Q: The target is a glutaminyl-peptide cyclotransferase from commelinid plants: MRDGWGLATDGKVVFGSDGTSTLYQIDPESHQVMRMVPVKYQDNDVRYLNELEYINGEVWANAFKTDCIAIISPDSGIVVGWVFLHELRHHSPNSGNMAHDVLNGIAWDEDNHRLFVTGKLWPTLYEIKLRHIEGPPDGSIEQLCPRIIIPGSGNFPLL

The starting minibinder is: QYDTKELRREEYGPNEDGSPPLVPLFFTFEILGPYSFDDEDDDDAPYANDETVRRLLRRFREKFQ

The two are predicted to dock like this:
């Protein structure tokens, strides 16, 4: 694993990220990487995995420099969901220094079923409740979460 | 509850083997509460009795501030 970005655990395995499209499974006792799981959405690599949290059997990951969270099945590396936090940034604007204000940080309070998010240099920690929607609002994943999906990385040859 | 496997089963029904379908889920959000990092040590803040919020404000201030 390169320079580590995020860590989470299910109590047995440590999950790690390094800003690539790889979700690492690390032995907490030996610190050895046991598995390298490629993370994919619809057969395309999903890169820039950053802060991690383990929630109900899934790894939730900030997609670096986007307002998106990917929900990843850890055994398969399949992205099984997306959380769109774009309007949260507008709720607490940082006039004059938007370049230093990335969405970063997820916390789950399992006992009370409470979900929290924040960002680097944000003045505010947000408790949020998710609302299920039929599909990506006003576009595609590539438009909402720019540059985190690598087109053609699913190894589908052109004819 | 944020059990996406159960939500998939409820929305789309189980696969023939009973497992949840691998249909992607999409979410937006509602804000339940902003909590200011400036107030993390304020015993008079409206959330001063919320130990989870106080712990997370300390954790994330140390990490991201």
């Amino acid at each position: 694993m390169r320079d580590g970005w995020g860590l989470a655990t299910d109590g047995k395995v440590v999950f790690g990220s390094d800003g690539t499209s790889t979700l690492y499974q690390i032995d907490p006792e030996s610190h050895q990487v046991m598995r390298m799981v490629p993370v994919k959405y619809q057969d395309n690599d999903v890169r820039y995995l950053n802060e991690l949290e383990y929630i109900n059997g899934e790894v939730w990951a900030n997609a670096f420099k986007t307002d998106c969270i990917a929900i990843i099945s850890p055994d398969s590396g399949i992205v099984v969901g997306w959380v769109f936090l774009h309007e949260l940034r507008h709720h607490s604007p940082n006039s004059g220094n938007m370049a230093h204000d990335v969405l970063n940080g997820i916390a789950w309070d399992e006992d009370n079923h409470r979900l929290f998010v924040t960002g680097k240099l944000w003045p505010t920690l947000y408790e949020i409740k998710l609302r299920h929607i039929e599909g990506p609002p006003d576009g595609s994943i590539e438009q909402l979460c720019p540059r985190i999906i690598i087109p053609g990385s699913g190894n589908f040859p052109l004819l | 509850q944020y059990d996406t496997k159960e939500l998939r089963r409820e929305e789309y029904g189980p696969n023939e083997d009973g497992s949840p379908p691998l249909v992607p889920l999409f979410f937006t959000f509602e804000i339940l509460g902003p909590y200011s990092f400036d107030d993390e040590d304020d015993d008079d803040a409206p959330y001063a009795n919320d130990e989870t919020v106080r712990r997370l404000l300390r954790r994330f201030r140390e990490k991201f501030q």

Where do they meet?

A: A long binder strand pairs with the target's strands around V80–F84 and L125–R131. The binder's first helix lies near target E58 and H132, its second over A107 and F116. All structures and outcomes here are predictions, with no measured affinity behind them. Swapped residues are the binder's; the partners they touch are the target's.

Q: The first variant has L22Q, L25W, E30R and I31A. L22 grazes V80, L25 touches H132, E30 pairs with R131, and I31 rests against L88, H91 and Y126. What happens?

A: Predicted binding is about the same, so the start stays. R30 faces a like charge and A31 loses its packing, but W25 and R30 keep their backbone hydrogen bonds, which may matter more here.

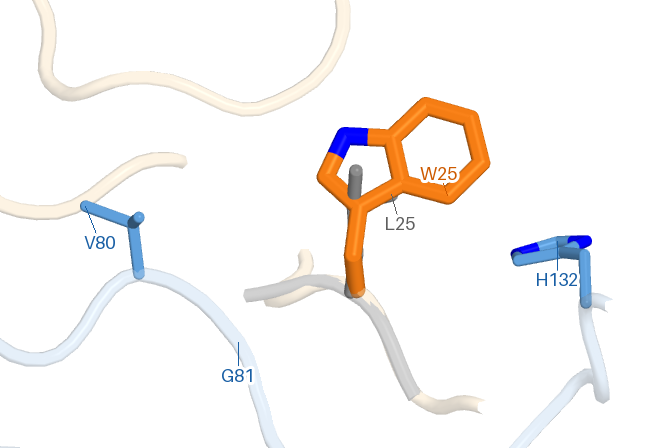
L25W near target V80 and H132, with the old side chain gray, the new orange and target residues blue. Dashes in these pictures mark polar contacts in a single prediction; the discussion ignores those that don't recur across predictions.

Q: What about P24S, L32G, F37M and L56T? The old residues touch Y41, E127–K129, W122–L125, and A107 and F116, respectively.

A: They are expected to hurt and are dropped. G32 keeps only its backbone bonds, M37 loses W122, and T56 loses A107. Thinner nonpolar packing may be the cost.

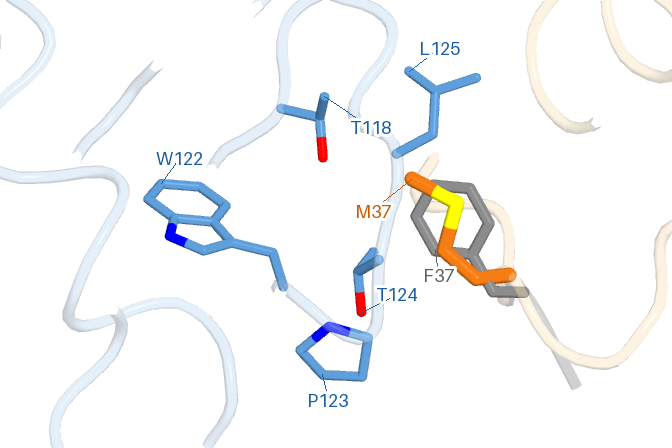
F37M beside target T118 and W122–L125.

Q: And L7H, R8S, F26V and V53F? L7 touches H132, R8 forms a salt bridge with E58, F26 nestles among W82, F84 and I133, and V53 meets F116.

A: This variant is much less likely to bind, by the model. H7 and S8 lose their partners, V26 loses W82, and F53 moves to L125. The first helix's weakened hold may contribute.

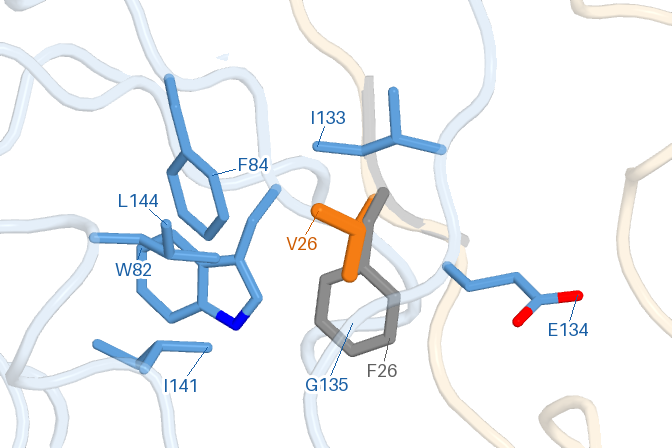
F26V among target W82, F84 and I133.

Q: Take L25V, F26Y, F29M and L56Y. L25 touches H132, F26 lies against W82, F29 against L85 and L88, and L56 against A107 and F116.

A: These are expected to help, making this the best design so far. V25 loses H132 and M29 keeps the same partners. Y26 adds a hydrogen bond to Y41, and Y56 bonds to the backbone of W108 and D109. Both tyrosines add polar contacts without sacrificing packing, a plausible but unisolated benefit.

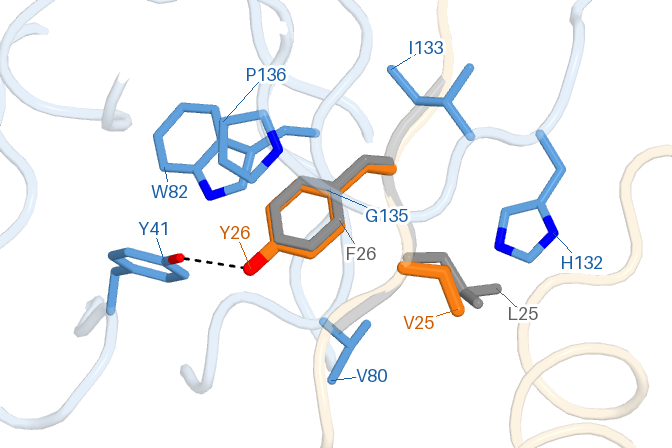
F26Y and L25V near target Y41, V80 and W82.

Q: On that design, how do K5Q, P24Y, F27T and F37L fare? K5 touches E58, P24 touches Y41, F27 sits among I71, V83 and L130, and F37 covers W122–L125.

A: The model makes binding far less likely. Q5 and L37 lose contacts, and part of the strand slips by one residue, with Y24 taking over V25's backbone bonds. Losing the F27 ring may remove an anchor that holds it in register.

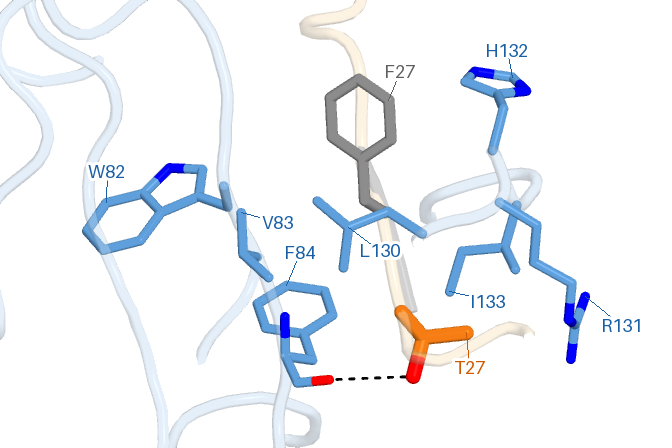
F27T near target V83, L130 and R131.

Q: Suppose K5Q comes with V25F, Y26I and P34W. K5 touches E58, V25 bonds through its backbone, Y26 bonds to Y41, and P34 meets H91 and Y126.

A: The prediction hardly moves, and nothing is kept. Q5 loosens and I26 loses Y41 but retains W82, while F25 reaches H132 and W34 adds P93 and T124. Gains may offset losses.

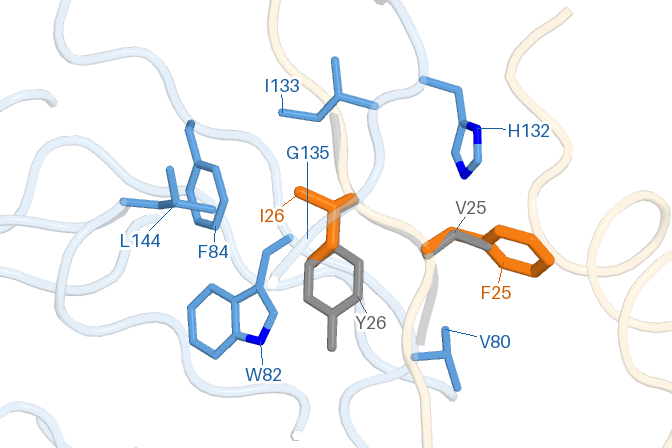
Y26I and V25F near target W82, F84 and H132.

Q: What of M29F, P34G, S36P and Y56V? M29 touches L88, P34 touches H91, S36 skims P123, and Y56 bonds to W108 and D109.

A: Binding is about as likely, by the model, so the best design so far stands. F29 keeps the same partners, G34 loses packing, and P36 stays marginal. V56 still covers A107 and F116, so the tyrosine's hydrogen bonds seem dispensable.

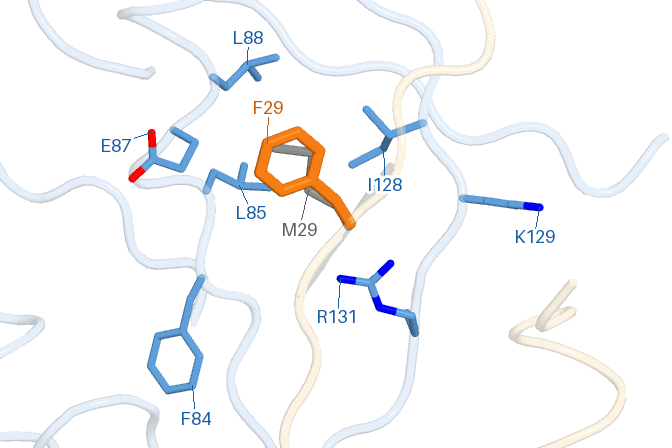
M29F beside target L85, E87 and L88.

Q: Consider K5A, E11L, P20V and M29F. K5 touches E58, E11 only brushes H132, P20 has no lasting partner, and M29 lies against L88.

A: The variant is more likely to bind, by the model, and becomes the best design so far. A5 loses contact, V20 gains none, and F29 keeps its partners. L11 settles against H132, so a nonpolar surface on that ring may be the gain.

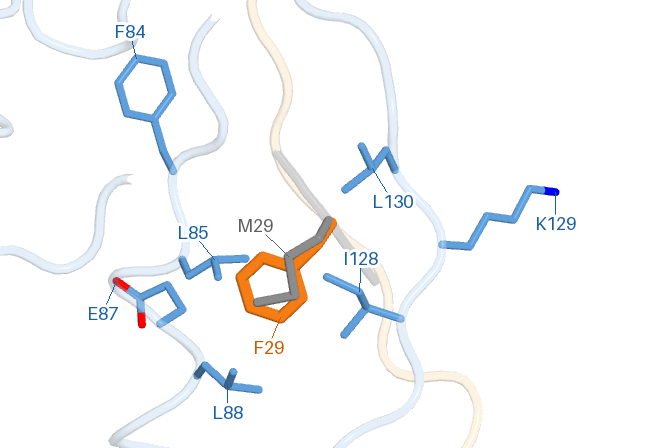
M29F near target L85, L88 and I128.

Q: From there, what do L11Y, L32P, D50E and R59K do? L11 touches H132, L32 bonds to E127's backbone, D50 pairs with R114, and R59 grazes A107.

A: They are expected to hurt badly. Y11 keeps H132, but E50 and K59 have no partners and the binder shifts. Proline has no amide hydrogen to donate, and positions 32 and 33 both lose their backbone bonds to E127, a likely cause.

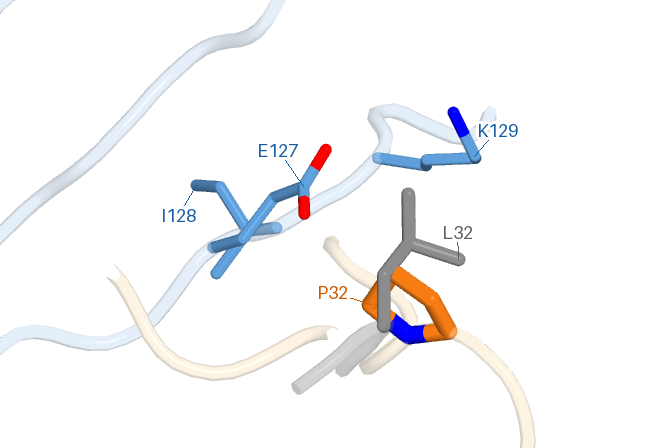
L32P beside target E127, I128 and K129.

Q: How about Y26F, P34S, S36P and Y56V? Y26 bonds to Y41, P34 touches H91, S36 skims P123, and Y56 bonds to W108.

A: No real change is predicted, and none is adopted. S34 loses H91. F26 and V56 give up the side-chain hydrogen bonds but keep most packing, suggesting neither hydroxyl is essential.

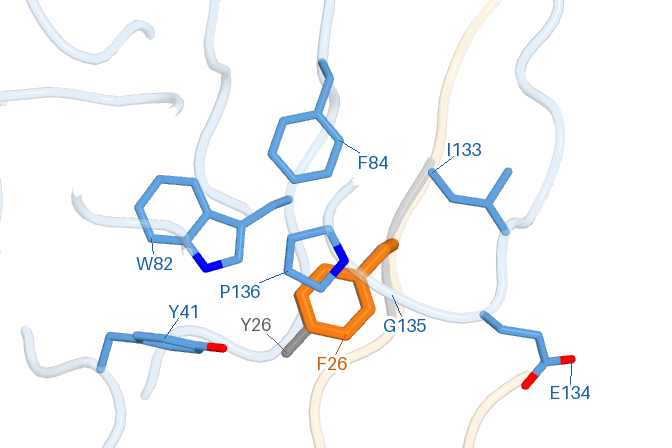
Y26F near target Y41, W82 and F84.

Q: E6K, E40V, Y47F and E51P all replace residues with no lasting target contact. What is the result?

A: They are expected to help, and this becomes the best design so far. The new residues make no lasting contact either, so the interface doesn't explain it. Reduced negative charge or a steadier binder fold might.

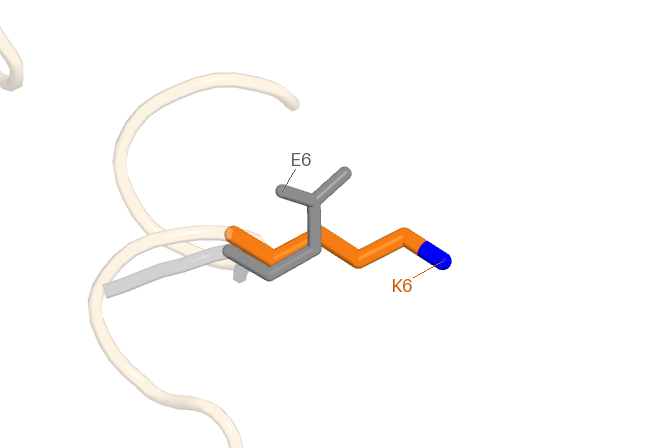
E6K, with no target residue close enough to be drawn.

Q: Onto that go Y2H, F27K, D50L and Y56F. Y2 lies among W60, W108 and L115, F27 among I71, V83 and L130, D50 pairs with R114, and Y56 bonds to D109.

A: Binding becomes much less likely, by the model. H2 and L50 lose their partners, F56 loses its hydrogen bonds, and K27 brings charge into a nonpolar pocket. Several anchors probably weaken together.

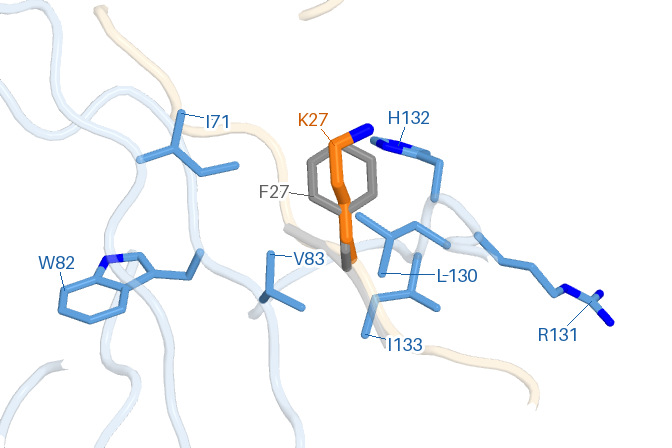
F27K among target I71, V83 and L130.

Q: And R8S, Y26F, F37L and Y56F? R8 pairs with E58, both tyrosines donate hydrogen bonds, and F37 covers W122–L125.

A: The predicted loss is large. S8 has no partner, and L37's side chain touches only P123. Both hydroxyls go too, but that was tolerated earlier, which points toward positions 8 and 37.

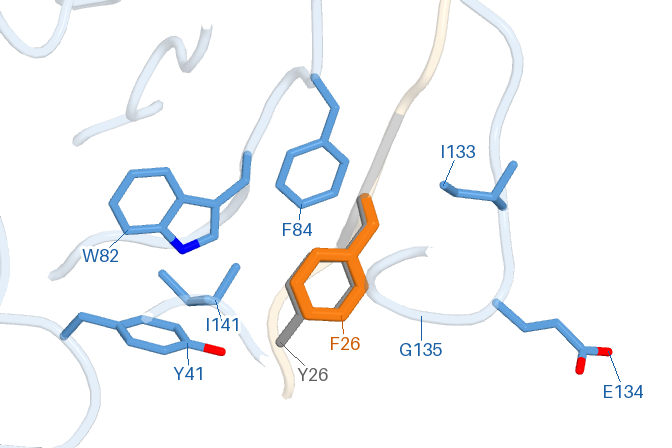
Y26F beside target Y41, W82 and I133.

Q: What follows from T4V, R8L, E30Q and D50Y? T4 and R8 engage E58, E30 bonds to K129's backbone, and D50 pairs with R114.

A: This is expected to hurt greatly. Q30 keeps its backbone bonds, but V4, L8 and Y50 leave E58 and R114 without those polar partners, the likely cost.

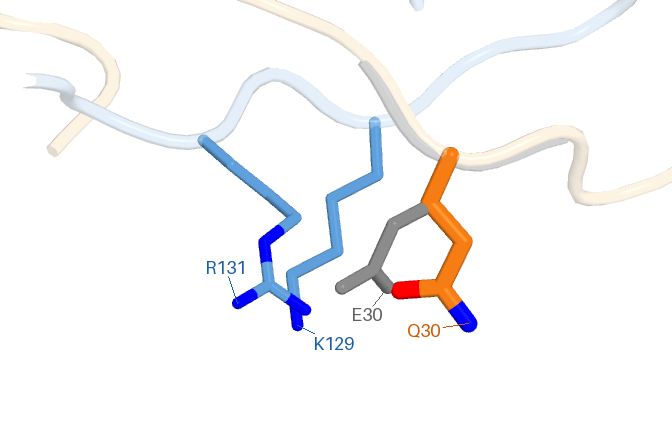
E30Q near target K129 and R131.

Q: Then V25T, L32Y, V53A and Y56H? V25 bonds to V80 and W82, L32 spans E127–K129, and V53 and Y56 cover F116.

A: The model rates it less likely to bind. T25 adds a hydrogen bond, but Y32 loses I128, A53 pulls back from F116, and H56 loses D109. Poorer cover of the F116 patch may be responsible.

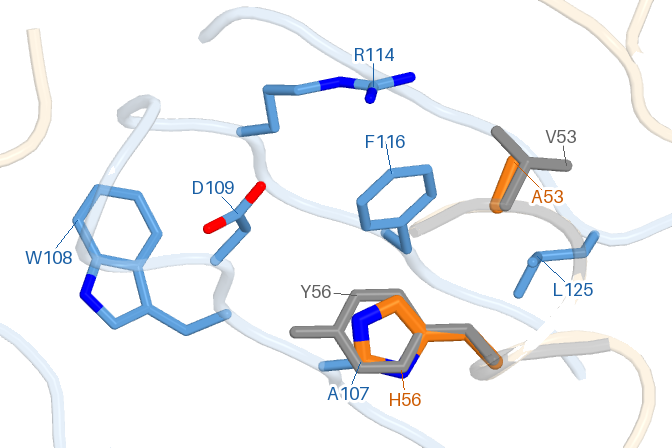
Y56H and V53A near target A107, D109 and F116.

Q: What about T4I, L7K, P34E and K63R? T4 bonds to E58, L7 touches H132, P34 touches H91, and K63 pairs with target E51.

A: They are expected to hurt. K7 and R63 keep their partners, and E34 bonds to H91. I4 adds packing but loses its hydrogen bond, and R8's salt bridge also disappears, perhaps leaving E58 poorly satisfied.

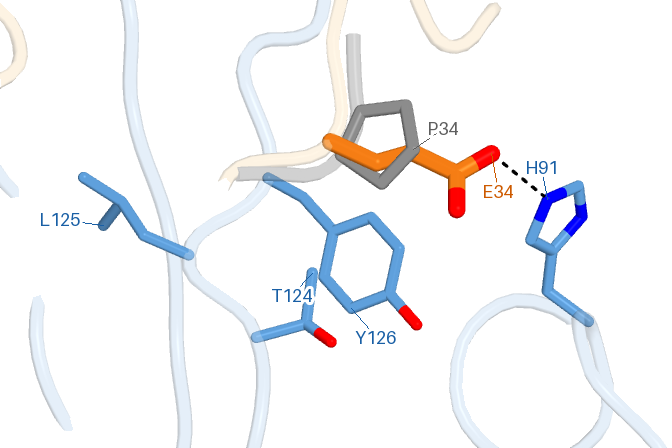
P34E near target H91 and Y126.

Q: Which design comes out best?

A: The one carrying L25V, F26Y, L56Y, K5A, E11L, P20V, E6K, E40V, Y47F and E51P, with F29 restored. It is far more likely to bind than the start, by the model, and its interface is confidently predicted.

Its sequence is: QYDTAKLRRELYGPNEDGSVPLVPVYFTFEILGPYSFDDVDDDDAPFANDPTVRRYLRRFREKFQ

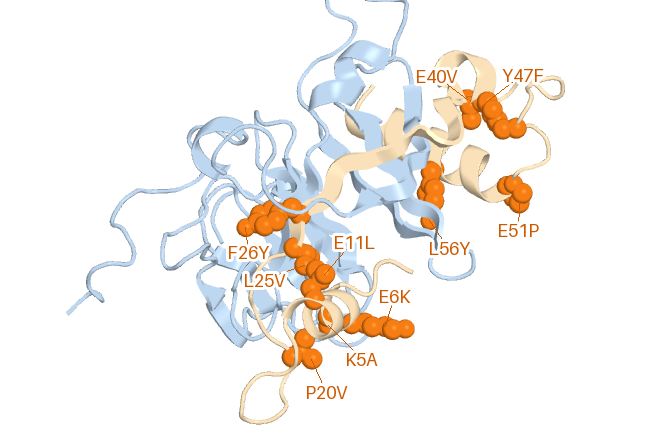
The final complex, with the target pale blue, the binder pale orange and side chains that differ from the start as orange spheres.

Q: What does this target want from a binder?

A: The predictions favor an unbroken paired strand across binder positions 25–35, with aromatic F27 and F37 as anchors and a large nonpolar side chain at 26. On the flanks, they favor Y2 in its aromatic pocket, T4 and R8 facing target E58, D50 facing target R114, leucines against target H132, and nonpolar cover of target F116 from positions 53 and 56. Binder positions 25 and 34 look tolerant.

They disfavor proline or glycine at 32, small polar or charged residues at 27, a smaller side chain at 37, and replacing R8 or D50. Because the swaps come in groups, each preference is an inference.